# Fitting a minibinder to a Tox-PL-2 domain

A lone arginine stands among the tyrosines of the site studied here, on a Tox-PL-2 domain-containing protein from Cyanobacteriota. A 65-residue minibinder meets this site with two helices. All structures and outcomes are computed rather than measured, so read every binding effect as a prediction.

Target: MIPISIEQIYKLKEIIAKYKNLECVECAQAIQDYLVSQRISGKRLKLYTGSGIGRDSYIYDESVSGDAISINGRHQGIMIIIDGVEMIFDNHHPDGVTRNQWLANLLFYNKLYNGQQFQITEEAF

Starting binder: NRPALKTQKNIDDALFAIMARLNKQEKEARNAGDFKRADEIKRKKSVVNLKLRIIFVTFKRILEQ

The two are predicted to dock like this:
Amino acid sequence: MIPISIEQIYKLKEIIAKYKNLECVECAQAIQDYLVSQRISGKRLKLYTGSGIGRDSYIYDESVSGDAISINGRHQGIMIIIDGVEMIFDNHHPDGVTRNQWLANLLFYNKLYNGQQFQITEEAF
Amino acid sequence: NRPALKTQKNIDDALFAIMARLNKQEKEARNAGDFKRADEIKRKKSVVNLKLRIIFVTFKRILEQ
Repeated sequence: MIPISIEQIYKLKEIIAKYKNLECVECAQAIQDYLVSQRISGKRLKLYTGSGIGRDSYIYDESVSGDAISINGRHQGIMIIIDGVEMIFDNHHPDGVTRNQWLANLLFYNKLYNGQQFQITEEAF
Repeated sequence: NRPALKTQKNIDDALFAIMARLNKQEKEARNAGDFKRADEIKRKKSVVNLKLRIIFVTFKRILEQ
């Protein structure tokens, strides 16, 4: 496992800045492609509310003002370990956020009203 | 469950019903080539999303108290 450098973290920030709201897949792919080119291991995390339509298709991020960050019930981020901490980078978090805080900030209807959690798929690279 | 939770859920259900109607109207406008109308509807959807976000975040914070 090759640890990520401060300069590589700055490069991630530049990559992420190119992506807008609702572009989480494209952003996650760009982050993953860069990390693979640098021989840095990580995971692609895919979140799913359980429904791509209706009220559970809308995901909100408490840390992001404005519109829903997803309208199809799905969201993605890239996880890398920095100093022993699982850090997530997505199109709204160029500086990273811990995995636990990322998941805590993401809200959808059944999470709030029924305690449902995301279905999480992790793909190592 | 708790009266505040039921009231909050009823408001969210009404907003999602509005969102479903706006989604249908936007699709119909885009299919008809009326892109000005479709864009106007998209802006209305953004207002509804902002209301939903505010309510979701406020309610989460109340539950954490």

The binder's first helix faces that arginine, Arg55, and target Tyr58, Tyr109 and Tyr113. Its second covers the target's Tyr60 loop and the nonpolar patch around Leu107. Substitutions are always in the binder, and each mutant is built on and compared with the baseline, the best design so far.

## 1. F59Y/K60E

Problem: Phe59 rests against target Tyr113, while Lys60 salt-bridges target Glu62 and touches Leu107 and the Ala104 backbone. Categorise F59Y/K60E: is it predicted to be affinity-enhancing, affinity-reducing or affinity-neutral?

Solution: Strongly affinity-reducing in the prediction, with no reliable bound structure. Glutamate probably repels target Glu62, though F59Y may contribute.

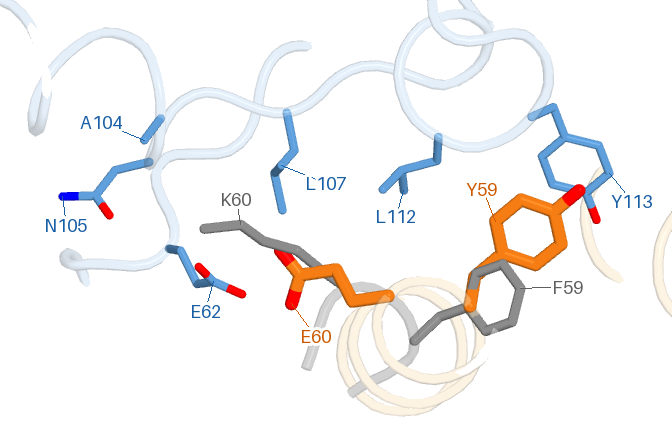
K60E and F59Y (old side chains gray, new orange) near target Glu62, Leu107 and Tyr113 (blue). In every panel, a dashed line is a polar contact in that particular model; the description keeps to bonds found in a majority of the models.

## 2. N49M/R61Y

Problem: Asn49 hydrogen-bonds to target Tyr60, and Arg61 salt-bridges target Glu62. Characterise the predicted binding outcome of N49M/R61Y.

Solution: Severely impaired predicted binding. The binder's placement becomes uncertain, so lost polar pairing is only a possible cause.

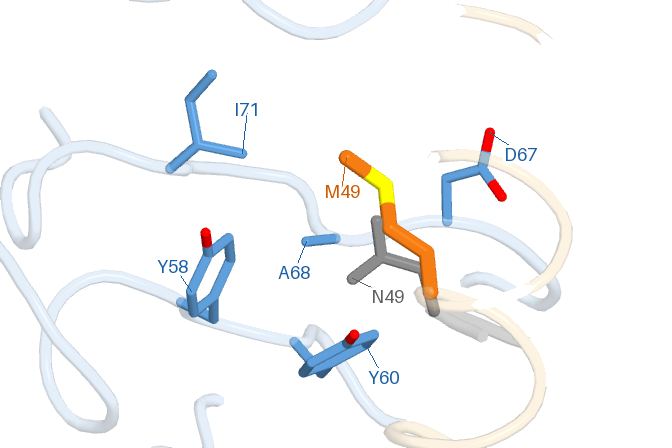
N49M near target Tyr58, Tyr60 and Asp67.

## 3. V57L/L63V

Problem: Val57 leans on target Glu62, and Leu63 grazes target Leu112. Would V57L/L63V be expected to make binding worse or better?

Solution: Worse, as modelled. No dependable arrangement emerges to explain why.

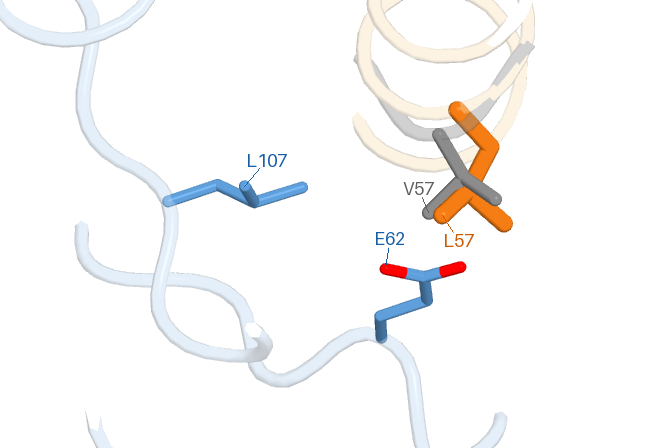
V57L near target Glu62 and Leu107.

## 4. D12Y

Problem: Asp12, in the first helix, touches and hydrogen-bonds to target Tyr113. Categorise the predicted effect of D12Y on affinity.

Solution: Predicted to be affinity-reducing. The complex cannot be modelled with confidence, but tyrosine may be too bulky here.

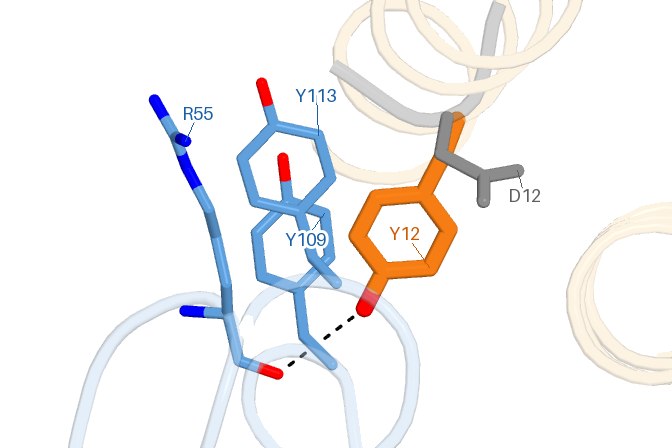
D12Y near target Arg55, Tyr109 and Tyr113.

## 5. D12S

Problem: Asp12 still partners target Tyr113. Characterise the predicted outcome of D12S.

Solution: Greatly improved predicted binding, making this the baseline. Serine keeps both the hydrogen bond and the packing, plausibly with less cost of shedding water than charged aspartate. Other contacts shift: binder Phe56 reaches target Tyr113 and binder Asn49 settles against target Tyr60, although binder Asp13 loses its salt bridge to target Arg55.

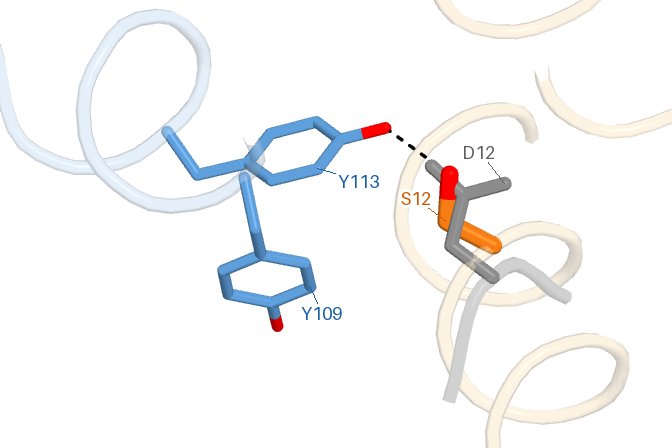
D12S near target Tyr109 and Tyr113.

## 6. L52I/R53L

Problem: Leu52 and Arg53, in the second helix, contact target Tyr60. Arg53 also touches target Ser65 and hydrogen-bonds to the Glu62 and Val64 backbone. Would L52I/R53L make modelled binding worse or better?

Solution: Better in the model, and both join the baseline. Both still meet target Tyr60, Leu53 retains target Ser65, and the Asp13 salt bridge returns. Nonpolar packing around the ring may outweigh the lost backbone bonds, though neither substitution is tested alone.

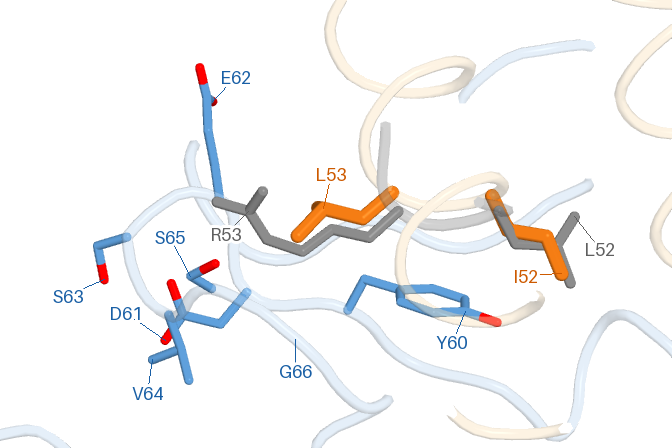
R53L and L52I near target Tyr60, Glu62 and Ser65.

## 7. N1M/I55A

Problem: Terminal Asn1 has no lasting target contact, and Ile55 only brushes target Tyr113. Categorise N1M/I55A by predicted affinity.

Solution: Computed to be affinity-enhancing, so both enter the baseline. The contacts are unchanged and do not explain the gain.

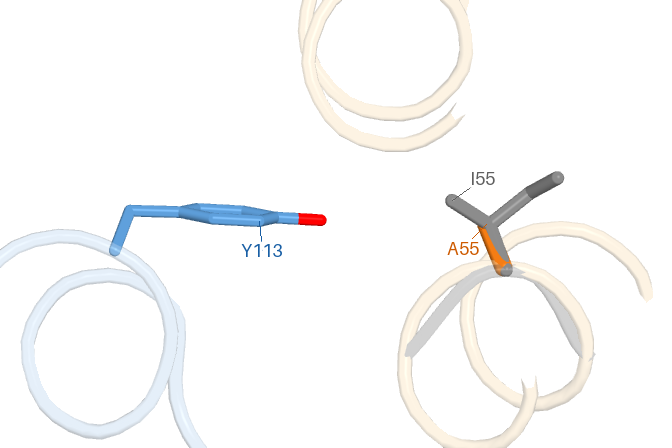
I55A near target Tyr113.

## 8. F16L/F56I

Problem: Phe16 lies against target Arg55, Tyr58 and Tyr109. Phe56 nestles among target Tyr60, Leu107, Phe108, Tyr109, Leu112 and Tyr113. Characterise the predicted outcome of F16L/F56I.

Solution: Greatly impaired predicted binding. Leu16 keeps only target Tyr109, while Ile56 loses target Phe108, Tyr109 and Tyr113. The smaller side chains probably cannot cover the surfaces the rings did.

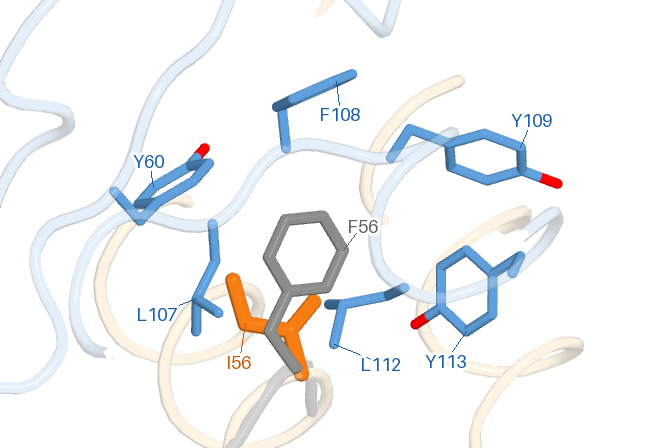
F56I near target Tyr60, Phe108 and Tyr109.

## 9. N49L/I52V

Problem: Asn49 now hydrogen-bonds to target Tyr60 and Asp67, and Ile52 touches the same tyrosine. Would N49L/I52V be expected to bind worse or better?

Solution: Worse, by prediction. Leu49 meets target Tyr58 and has a backbone hydrogen bond with Tyr60, which Val52 still touches. Losses elsewhere may matter, including the Asp13 salt bridge and binder Ser46's bond to target Asp67.

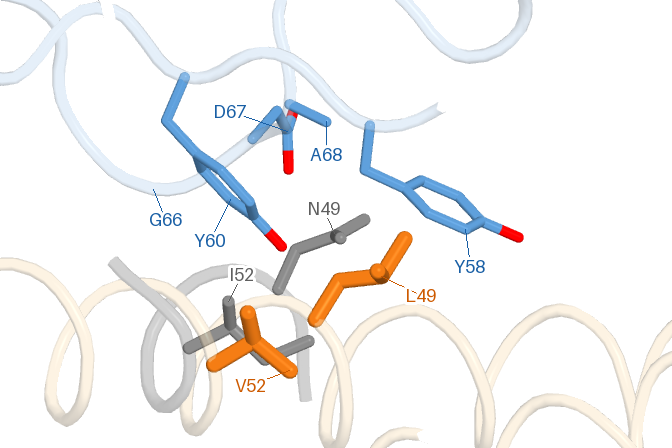
N49L and I52V near target Tyr58, Tyr60 and Asp67.

## 10. F56L/K60Y

Problem: Phe56 fills the target's nonpolar patch, while Lys60 bonds to target Glu62 and the Ala104 backbone. Categorise the modelled effect of F56L/K60Y.

Solution: Affinity-reducing in the model. Leu56 misses target Phe108 and Tyr109, and the new tyrosine trades lysine's polar bonds for contact with target Leu112. Either loss could be responsible.

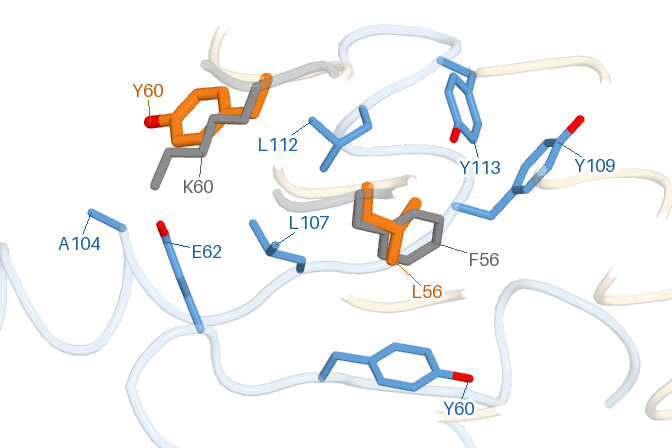
F56L and K60Y near target Glu62, Tyr109 and Leu112.

## 11. N49M/F59A

Problem: Asn49 bonds to target Tyr60 and Asp67, and Phe59 rests on target Leu112 and Tyr113. Characterise the predicted outcome of N49M/F59A.

Solution: Essentially unchanged predicted binding, so the baseline stays. Met49 touches target Tyr58, Asp67 and Ala68, with a backbone bond to Tyr60. Ala59 keeps the ring's partners, and binder Leu5 and Gln8 reach target Tyr113, so gains may offset losses. This hints that R61Y drove mutant 2's result, although the backgrounds differ.

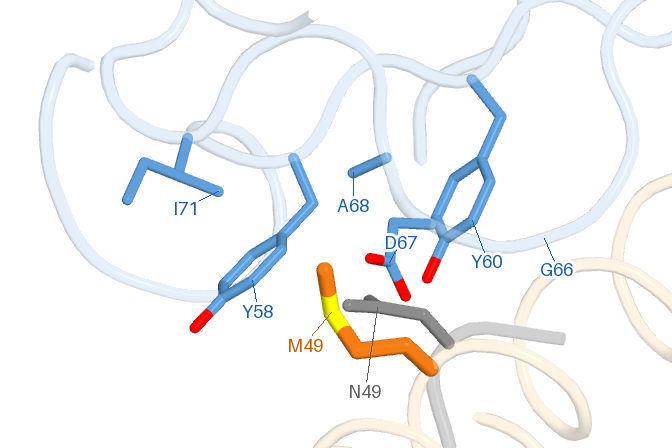
N49M near target Tyr58, Asp67 and Ala68.

## 12. M19R/A20S

Problem: Met19 lies against target Tyr58, while Ala20 has no regular target partner. Would M19R/A20S make predicted binding worse or better?

Solution: Worse, as computed. Arg19 keeps target Tyr58 and hydrogen-bonds to Tyr60. However, binder Phe16 loses target Tyr58 and binder Ser12 stops packing against target Tyr113, which may outweigh the new bond.

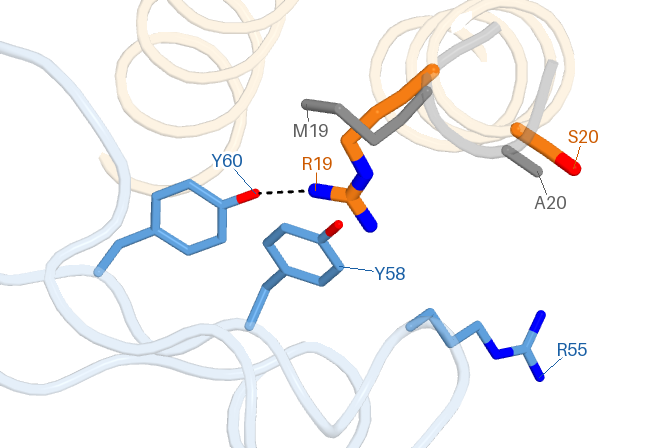
M19R and A20S near target Arg55, Tyr58 and Tyr60.

## 13. F16H

Problem: Phe16 spans target Arg55, Tyr58 and Tyr109. Categorise F16H by predicted affinity.

Solution: Expected to be affinity-reducing. His16 retains target Arg55 and Tyr109, but both it and binder Met19 lose target Tyr58, and the Asp13 salt bridge breaks. A smaller, more polar ring seems a poor fit.

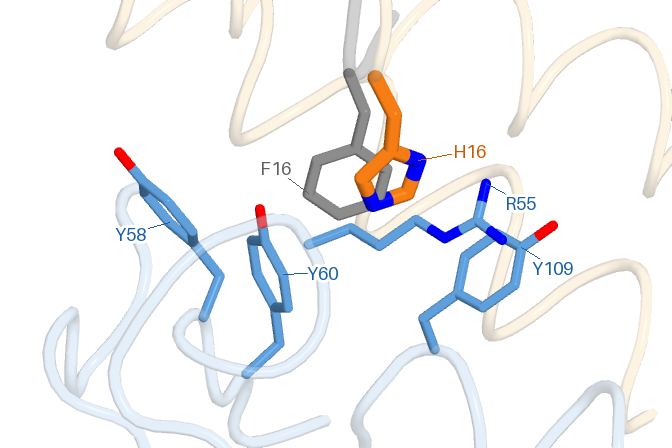
F16H near target Arg55, Tyr58 and Tyr109.

## 14. T58I

Problem: Thr58, in the second helix, makes no persistent target contact. Characterise the predicted outcome of T58I.

Solution: Predicted binding is about unchanged, and threonine stays. Isoleucine also finds no partner, which probably explains the indifference.

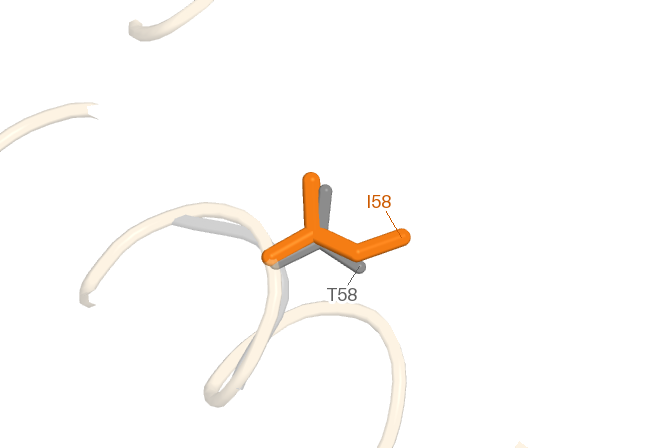
T58I, with no target residue close enough to draw.

## 15. D13W/F56L

Problem: Asp13 salt-bridges target Arg55 and hydrogen-bonds to Tyr109, while Phe56 occupies the nonpolar patch. Would D13W/F56L be expected to bind worse or better?

Solution: Worse in the prediction. Trp13 touches both partners without those polar bonds, binder Lys9 loses its bond to target Tyr109, and Leu56 again misses target Phe108 and Tyr109. Both substitutions may contribute.

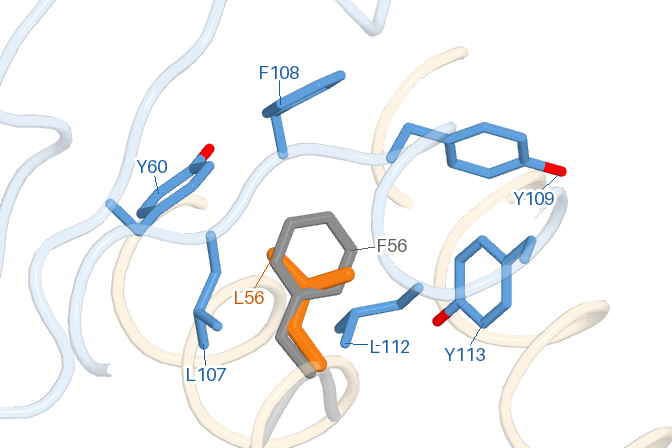
F56L near target Tyr60, Phe108 and Tyr109.

## 16. F16V

Problem: Phe16 extends from the first helix to target Arg55, Tyr58 and Tyr109. Categorise the modelled effect of F16V.

Solution: Affinity-reducing, as modelled. Valine touches target Arg55 and Tyr109 but appears too short for Tyr58, and the Asp13 salt bridge disappears.

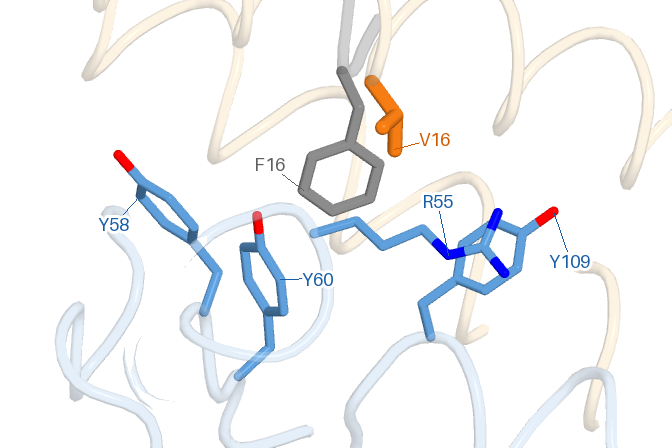
F16V near target Arg55, Tyr58 and Tyr109.

## 17. A4E

Problem: Ala4, early in the first helix, has no stable target contact. Characterise the predicted outcome of A4E.

Solution: Practically unchanged predicted binding, and the baseline stands. Glutamate gains no contact, so its charge is probably too remote to matter.

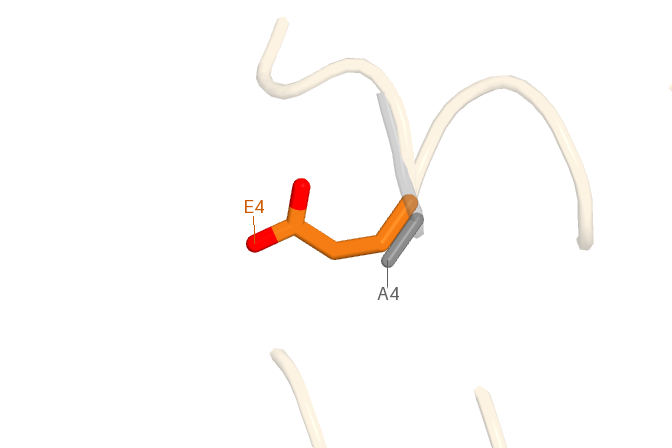
A4E, with no target residue close enough to draw.

## 18. R43K/N49D

Problem: Arg43 lacks a consistent target partner, while Asn49 bonds to target Tyr60 and Asp67. Would R43K/N49D make modelled binding worse or better?

Solution: Neither, to any clear degree in the model, so the baseline remains. Asp49 keeps the bond to target Tyr60 and adds one to the Ala68 backbone, perhaps offsetting repulsion from target Asp67.

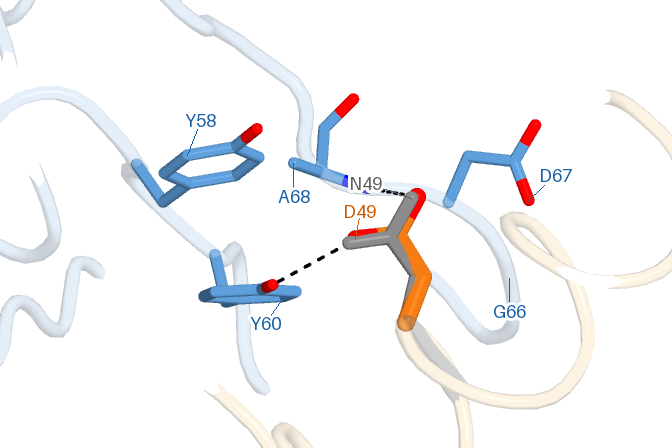
N49D near target Tyr60, Asp67 and Ala68.

## 19. F16L

Problem: Phe16 contacts target Arg55, Tyr58 and Tyr109. Categorise F16L alone by predicted affinity.

Solution: Predicted to be affinity-reducing. Like histidine and valine, leucine keeps target Arg55 and Tyr109 but misses Tyr58, suggesting that phenylalanine's reach matters. Mutant 8 falls further from the same baseline, so F56I probably adds its own penalty.

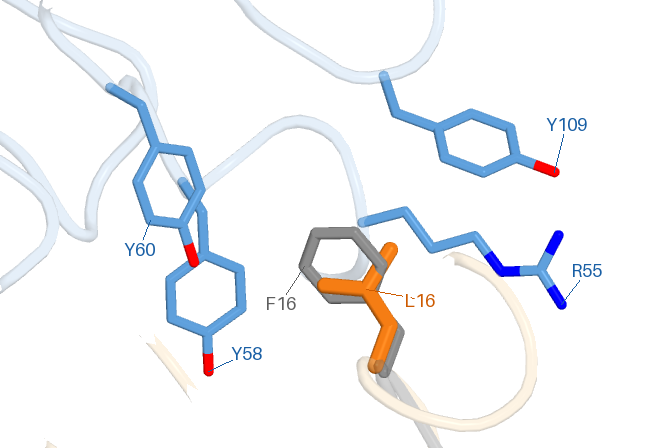
F16L near target Arg55, Tyr58 and Tyr109.

## What this target wants

The best design is mutant 7, which carries N1M/D12S/L52I/R53L/I55A and is predicted to bind far better than the start, with a confidently modelled interface.

Final binder: MRPALKTQKNISDALFAIMARLNKQEKEARNAGDFKRADEIKRKKSVVNLKILIAFVTFKRILEQ

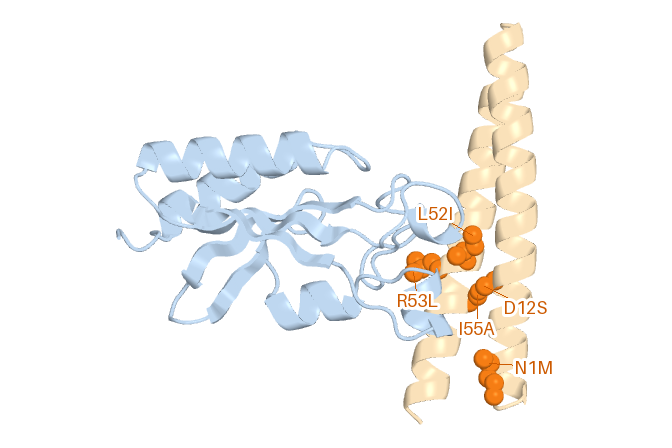
The final complex, with the target pale blue, the binder pale orange and side chains that differ from the start as orange spheres.

The predictions favor phenylalanine anchors on both helices: Phe16 across target Arg55, Tyr58 and Tyr109, and Phe56 in the patch around target Tyr60, Phe108 and Leu112. Beside them, they favor small, neutral Ser12 for hydrogen bonding to target Tyr113, and the nonpolar pair Ile52 and Leu53 against target Tyr60. The best design also keeps complementary charges, Asp13 for target Arg55 and Lys60 for target Glu62, though neither is tested alone. Binder positions 4 and 58 tolerate the substitutions tried, as do 43, 49 and 59 in certain pairs.

The predictions argue against shrinking either anchor, placing a bulky ring at position 12 and, less certainly, facing target Glu62 with an acidic side chain.